Redesigning an antibody against ADP-ribosyl-(dinitrogen reductase) hydrolase

The target is ADP-ribosyl-(dinitrogen reductase) hydrolase from Massilia.

Target sequence: MITAAEIEQCFMNREGGLCVDTRAHHLTDPLTNWFVAKTDQNRVLKIMFVPVKDGVELKSAYEATVEICRIYNKYAKP

Starting antibody Fv: VH: QVQLVQSGAEVKKPGSSVKVSCKASGGTSSNDVTSWVRQAPGQGLEWMGGIHPKYGLTNYAQKFQGRVTITADESTSTAYMELSSLRSEDTAVYYCARYDDRTYDDGMDVWGQGTTVTVSS VL: QSVLTQPPSVSEAPRQRVTISCSGSSSNIGGNDVNWYQQLPGKAPKLLIYYDDERASGVSDRFSGSKSGTSASLAISGLQSEDEADYYCAAFDDSRDAWVFGGGTQLTVL

The predicted pose of the binder on its target:
């Protein structure tokens, strides 16, 4: 179970850029962004959100995998 | 250019363990995922698992869960695959492969030369 | 038995075109990109195609990939004797949380 505090920690602890989900069945307006970050307890999470006026709308959060991290590190943009 | 050099061939008895090394040269990153793929004689490729050193994450194919341990030593740019409780069916060539973050390509685009492990009594 | 299904062998004359099929499911090819690897006799595999249809660096434009639904295909045109190899499709499988390969296809150029 991922807590709201853990999600907030990931936003605060993000060191890398963002990926944009452009796959057809996942399209949103604005497009969904995602990143990988650690919680304060070193739990590694993938966080997906949509930018909105004055903030973000959280879409999902789940544990990162080796493959998720690989994709993030290769494709994330600052 | 990244190159992967694996440790030499091994002959093992059933029930023992083997640890194969895979040293990268030509530039290394804690972001580099290393996968291990094996190939039994006359058979196809079989993915065993992989490691992302930066996050300390490993992933193993279900078939090998509990028998395989994949680790990495970032100070020596070396990944390791250890397979325990060896059986004759584990006789194979073991490859390490890497996803090179610095190229446009997206896949296992750098491979070691392979390490032959023979399990016999 | 491999998760992805490929024909065990195909053959075709020099300078002709051959296709190699790869059949999977919604948990792998249907939702994830397909890679293709070439393995020359006695050698390590080499990445040929990624993202279903993108050629890896240094790969001849005689190689092309495609995907439809849960099936993928590798096409090789202008066949040369140097193309004699084993060819493997691969995709990540979401239900297994693992990469899966086809059983391999041995190409003979006659």

None of these antibodies has been made or assayed, so every structure and binding effect is a prediction.

The first variant changes VH leucine 57 to lysine and VH threonine 103 to aspartate, numbering each chain sequentially. Leu57, in CDR-H2, rests on target Val44, Ala64 and Thr65, while Thr103, in CDR-H3, makes a backbone hydrogen bond to target Lys74. The pair is expected to hurt badly, and the starting design remains the reference. No reliable bound structure emerges. Lysine's charge may suit the patch around Val44 poorly, though either change could be responsible.

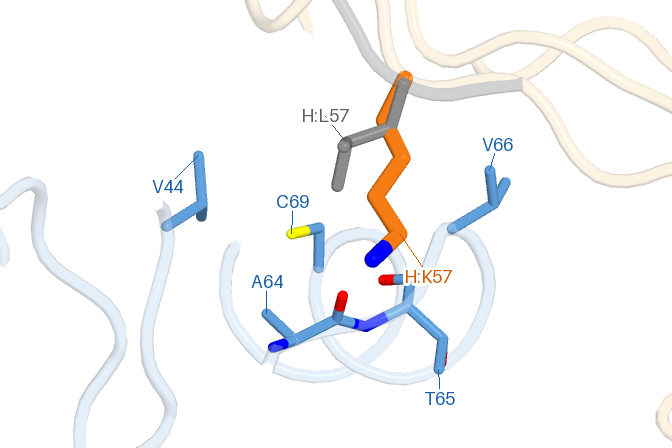
VH leucine 57 (gray) to lysine (orange), overlaid on the reference pose, with target Val44, Ala64 and Thr65 in blue. The close-ups each come from a single predicted structure, whose polar contacts are dashed; the text counts only contacts that most of the models share.

Next, VH glycine 50, a CDR-H2 residue that only grazes target Val66, changes to arginine. By the score, this is far inferior to the reference. The antibody cannot be placed with confidence, perhaps because a long, charged side chain has no room where glycine sits.

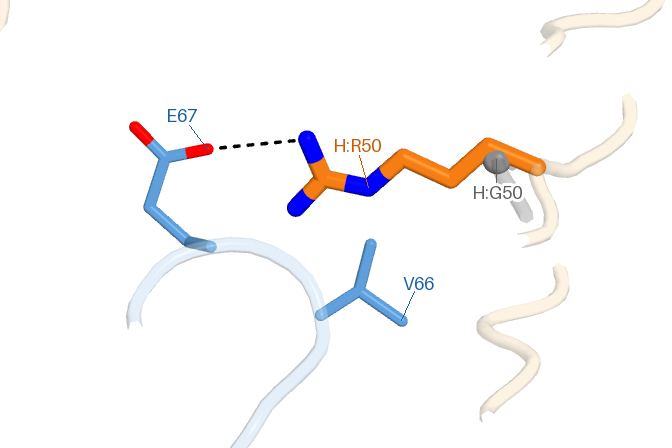
VH glycine 50 to arginine, beside target Val66 and Glu67.

In the same loop, VH tyrosine 55 changes to tryptophan. The tyrosine lies against target Val36, Val44 and Cys69, where strands meet a helix. This change is expected to help greatly, and the variant becomes the reference.

Trp55 keeps those partners, reaches target Ala37, Lys38 and Tyr72, and hydrogen bonds to target Asn73. VH His52 gives up its own bond to Asn73 but settles against target Val66, whose backbone gains a hydrogen bond from VH Asn59. The larger indole ring probably covers this mostly nonpolar surface more fully, while its NH offers a donor to the polar edge.

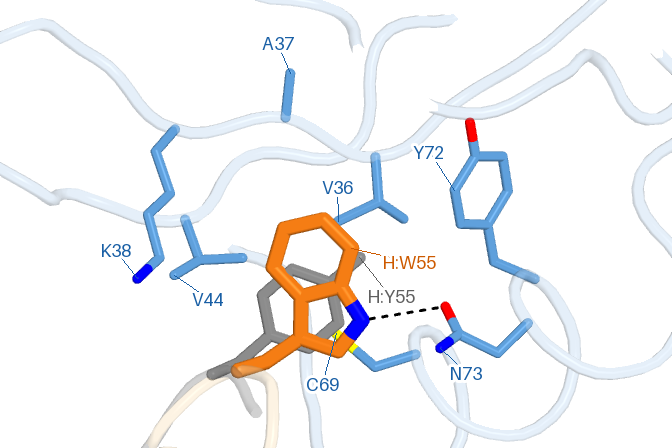
VH tyrosine 55 to tryptophan, among target Val36, Val44, Cys69, Tyr72 and Asn73.

Another variant changes VH tryptophan 55 to valine, putting a small, branched side chain in place of the ring that spans strands and helix. It is far inferior by the score. Val55 touches target Val44 and Cys69 and makes a backbone hydrogen bond to Lys38, but reaches nothing else. Target Asn73 regains its bond with VH His52 and loses one with VH Asn31. A nonpolar side chain is apparently not enough here unless it is also broad.

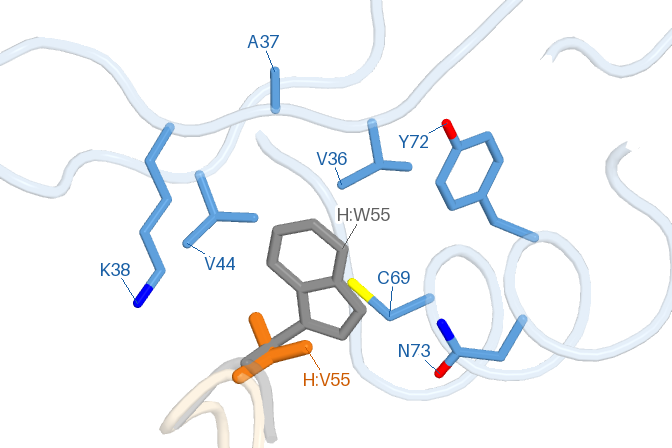
VH tryptophan 55 to valine, with target Lys38, Val44 and Cys69.

In CDR-H3, VH arginine 102 changes to serine and VH aspartate 105 to glutamate. Arg102 has no lasting contact with the target, and Asp105 makes a backbone hydrogen bond to target Lys74. Together they are expected to help, and both enter the reference. Ser102 also lacks a steady partner, Glu105 keeps the backbone bond, and VH Asn31 loses its bond to target Asn73, so the contacts do not explain the gain. Removing a positive charge from a loop facing target Arg70 and Lys74 is one possible reason.

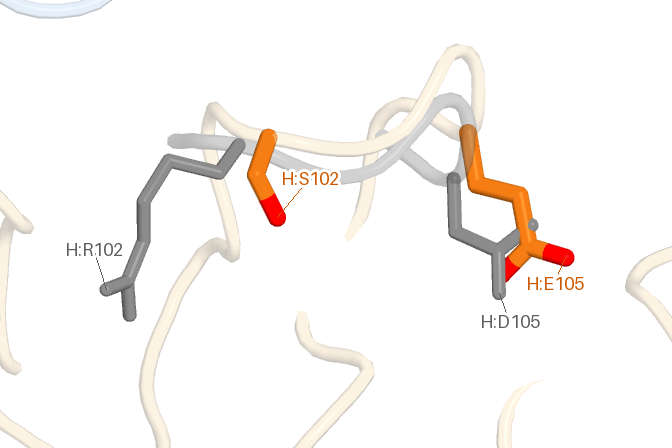
VH aspartate 105 to glutamate and arginine 102 to serine, with no target residue near enough to show.

The next variant pairs VH tryptophan 55 to serine with VH aspartate 101 to tyrosine. Trp55 covers the patch around target Val44 and Cys69, whereas Asp101, in CDR-H3, only brushes target Asn73 and Lys74. The result is much inferior by the score and yields no trustworthy pose. Losing the indole is a likely cause, given the valine result, but the tyrosine may contribute.

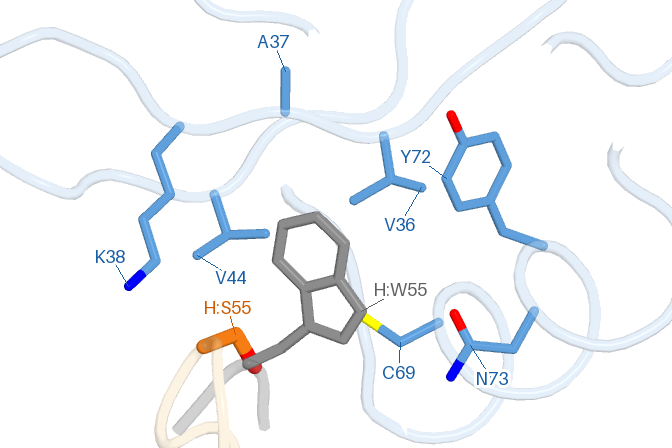
VH tryptophan 55 to serine, facing target Val36, Val44, Cys69 and Tyr72.

VH aspartate 106 then changes to glycine. This CDR-H3 aspartate forms a salt bridge with target Arg70, lies against Lys74 and Tyr75, and hydrogen bonds to Tyr75. The change is expected to hurt severely. Gly106 retains only a glancing contact with Arg70, and new contacts from VH Asn31 and Trp55 to target Asn73 do not compensate. The carboxylate seems to anchor the loop on this positively charged stretch of helix.

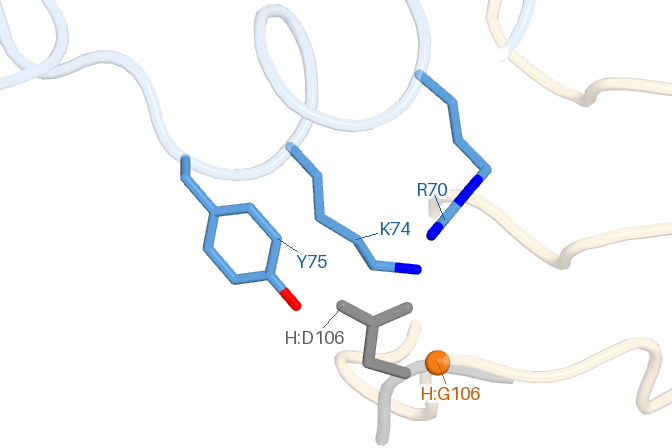
VH aspartate 106 to glycine, with target Arg70, Lys74 and Tyr75.

A variant spanning both chains changes VH valine 33 to methionine, VH leucine 57 to tyrosine and VL phenylalanine 92 to asparagine. Val33, in CDR-H1, touches target Val66 and Arg70; Leu57 meets target Val44, Ala64 and Thr65; and Phe92, in CDR-L3, leans on target Glu67. By the score, the combination is far inferior. Its binding geometry is uncertain, and although the larger VH side chains may crowd the interface, no single change can be blamed.

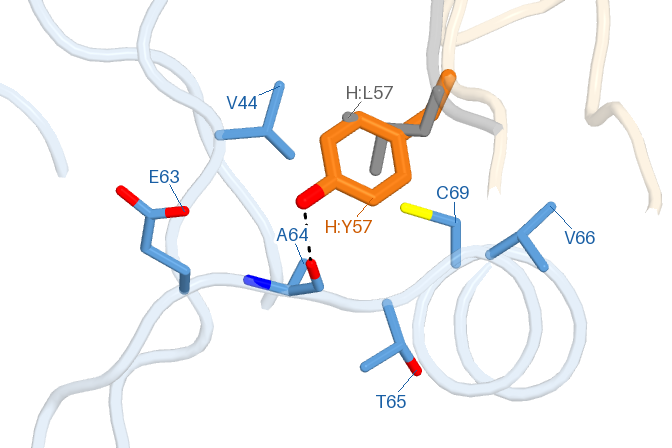
VH leucine 57 to tyrosine, near target Val44, Glu63, Ala64 and Thr65.

Next come VH histidine 52 to arginine, leucine 57 to isoleucine and tyrosine 104 to aspartate. His52 sits against target Val66, Cys69 and Arg70, Leu57 covers the neighboring patch, and Tyr104, in CDR-H3, skims target Lys74. These changes are expected to hurt a great deal. There is no dependable structure to inspect, but an arginine beside target Arg70 could bring both crowding and charge repulsion.

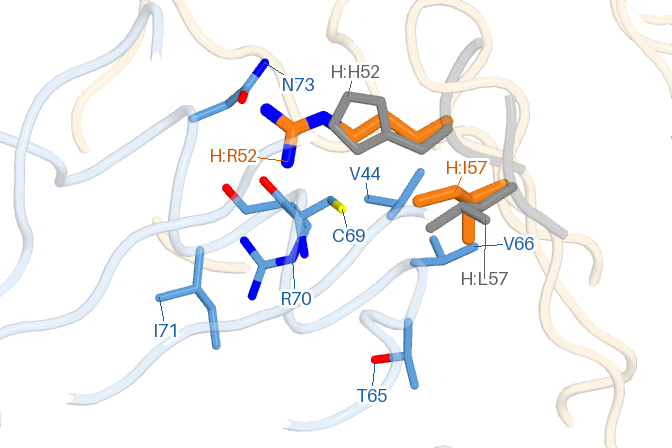
VH histidine 52 to arginine and leucine 57 to isoleucine, overlaid on the reference pose near target Val44, Val66, Cys69 and Arg70.

Within CDR-H2, another variant changes VH histidine 52 to leucine, leucine 57 to phenylalanine and asparagine 59 to glycine. His52 and Leu57 have the partners just described, while Asn59 touches target Thr65 and Val66 and bonds to the Val66 backbone. This variant is far inferior by the score.

Phe57 adds contacts with target Val66 and Cys69, but Leu52 keeps only Cys69 and Gly59 hardly reaches Val66. VH Trp55 also slips away from target Ala37 and Tyr72. Wider contact at one position evidently need not repay losses across the rest of a loop.

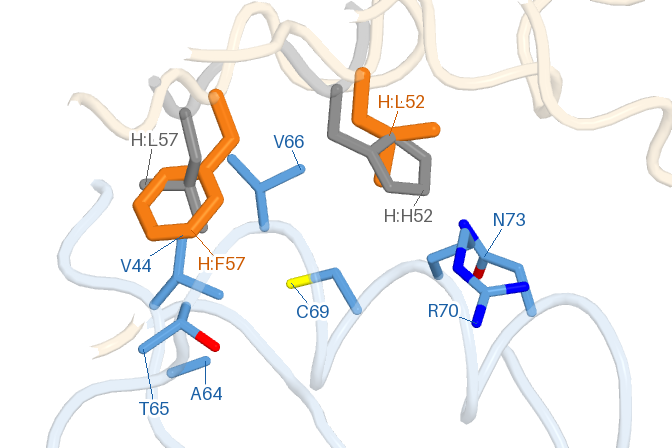
VH leucine 57 to phenylalanine and histidine 52 to leucine, with target Val44, Val66, Cys69 and Arg70.

VH leucine 57 to tyrosine now accompanies VH tyrosine 99 to histidine and aspartate 106 to glutamate. Leu57 lies by target Val44, Tyr99 in CDR-H3 rests on target Arg70, and Asp106 holds target Arg70 and Tyr75. The set is expected to hurt heavily, and no convincing complex is predicted. Glutamate keeps the charge but may be too long for aspartate's arrangement of bonds, though the other changes could equally be the cause.

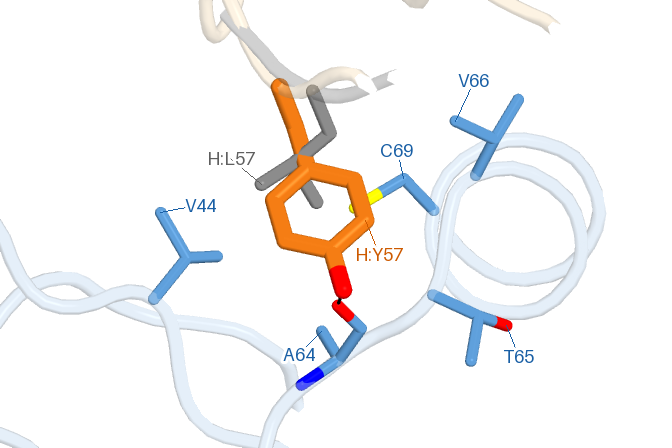
VH leucine 57 to tyrosine, beside target Val44, Ala64 and Thr65.

Another pairing is VH valine 33 to isoleucine with VH tryptophan 55 to valine. Val33 contacts target Val66 and Arg70, and Trp55 bridges the strands and helix. By the score, it is greatly inferior. Ile33 retains only Arg70, Val55 touches only target Cys69, and VH Asn59 loses its contact with target Thr65 and its bond to the Val66 backbone. Since Val55 alone is already very costly, this says little about isoleucine.

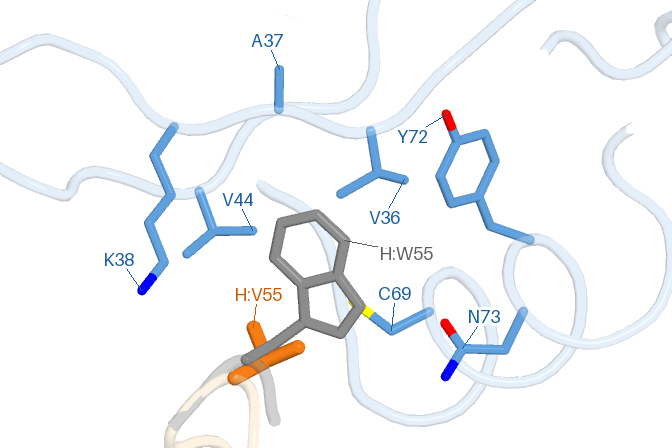
VH tryptophan 55 to valine, among target Val36, Val44, Cys69 and Tyr72.

The following variant changes VH lysine 54 to glycine, VH tyrosine 99 to phenylalanine and VL aspartate 97 to asparagine. Lys54, in CDR-H2, grazes target Lys38 and Asn73; Tyr99 lies against target Arg70; and Asp97, in CDR-L3, just reaches target Thr65. The variant is superior by the score and becomes the reference.

Gly54 has no stable contact, Phe99 stays against Arg70, and Asn97 now rests on Thr65. The gain might come from that closer fit or from removing a positive charge near target Lys38, but the contributions cannot be separated. The tyrosine hydroxyl, at least, seems dispensable in this setting.

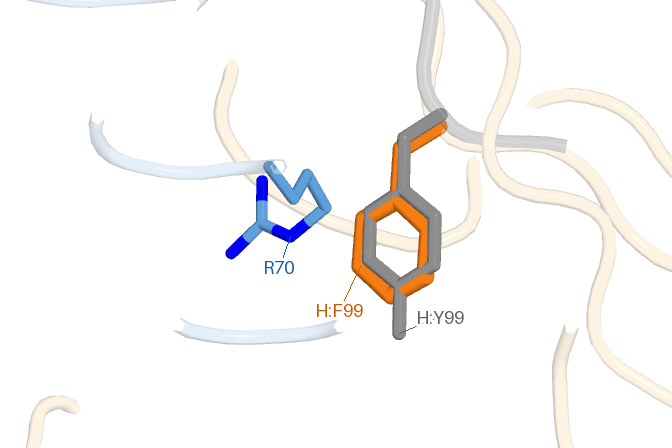
VH tyrosine 99 to phenylalanine, next to target Arg70.

VH isoleucine 51, a CDR-H2 residue in marginal contact with target Val66, then changes to lysine. This is expected to make little difference, and the reference stands. Lys51 is just as marginal, suggesting that this side chain plays little part in the interface.

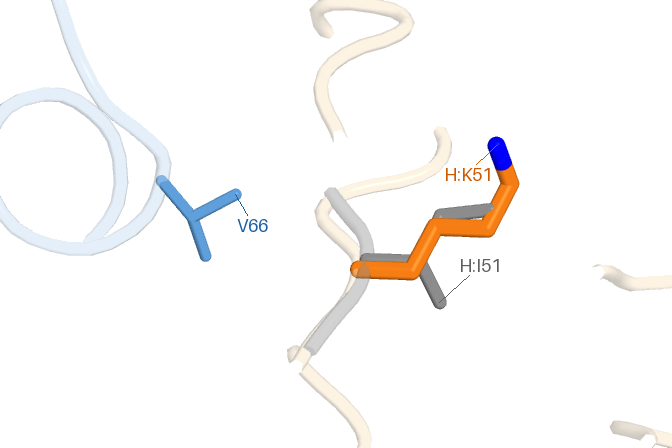
VH isoleucine 51 to lysine, near target Val66.

In CDR-H3, VH tyrosine 104, which skims target Lys74, changes to leucine. The variant is about level with the reference by the score and is not kept. Leu104 has the same faint contact, although VH Asp106 no longer lies against Lys74. An aromatic ring appears unnecessary at this position.

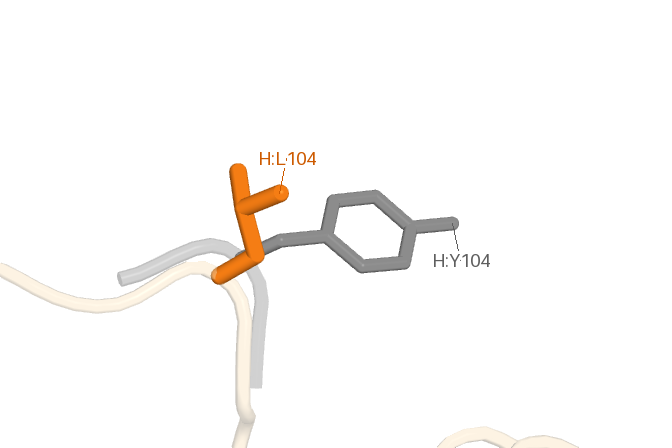
VH tyrosine 104 to leucine, with no target residue close enough to draw.

VH asparagine 31 to serine is paired with VL phenylalanine 92 to arginine. In the current reference, Asn31 in CDR-H1 hydrogen bonds to target Asn73, and Phe92 touches target Glu67. The pair is expected neither to help nor to hurt appreciably, so the reference stays. Ser31 loses the bond and only brushes target Arg70, while Arg92 keeps the Glu67 contact and VL Trp99 loses it. Either these contacts matter little, or a positive charge near the glutamate offsets the losses.

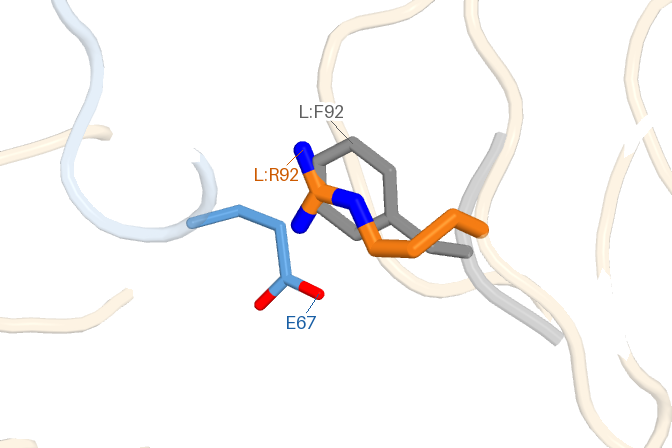
VL phenylalanine 92 to arginine, beside target Glu67.

The best design overall carries VH lysine 54 to glycine, tyrosine 55 to tryptophan, tyrosine 99 to phenylalanine, arginine 102 to serine and aspartate 105 to glutamate, plus VL aspartate 97 to asparagine. It is far superior to the start by the score, and its interface is predicted with confidence.

Final sequence: VH: QVQLVQSGAEVKKPGSSVKVSCKASGGTSSNDVTSWVRQAPGQGLEWMGGIHPGWGLTNYAQKFQGRVTITADESTSTAYMELSSLRSEDTAVYYCARFDDSTYEDGMDVWGQGTTVTVSS VL: QSVLTQPPSVSEAPRQRVTISCSGSSSNIGGNDVNWYQQLPGKAPKLLIYYDDERASGVSDRFSGSKSGTSASLAISGLQSEDEADYYCAAFDDSRNAWVFGGGTQLTVL

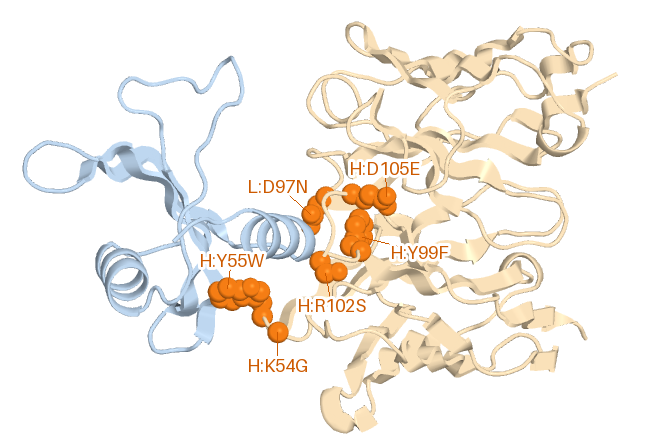
The final complex, with the target pale blue, the antibody pale orange and side chains that differ from the start as orange spheres.

For this target, the predictions favor a broad aromatic anchor together with an acidic one. At VH 55, tryptophan is the best residue tried, covering the patch around target Val36, Val44, Cys69 and Tyr72 while bonding to Asn73. At VH 106, aspartate pairs with target Arg70 and bonds to Tyr75. Single changes support both choices, as well as glycine over arginine at VH 50.

Around these anchors, the predictions favor keeping VH Val33, His52, Leu57 and Asn59, which supply modestly sized side chains along target Ala64 to Arg70 and a hydrogen bond to its backbone. That evidence comes only from combined changes, as does the support for phenylalanine at VH 99, a neutral amide at VL 97 and less positive charge at VH 54 and 102. VH 31, 51 and 104 and VL 92 appear to tolerate some substitution. The clearest things to avoid are shrinking VH 55, stripping the carboxylate from VH 106 and putting a bulky, charged residue at VH 50.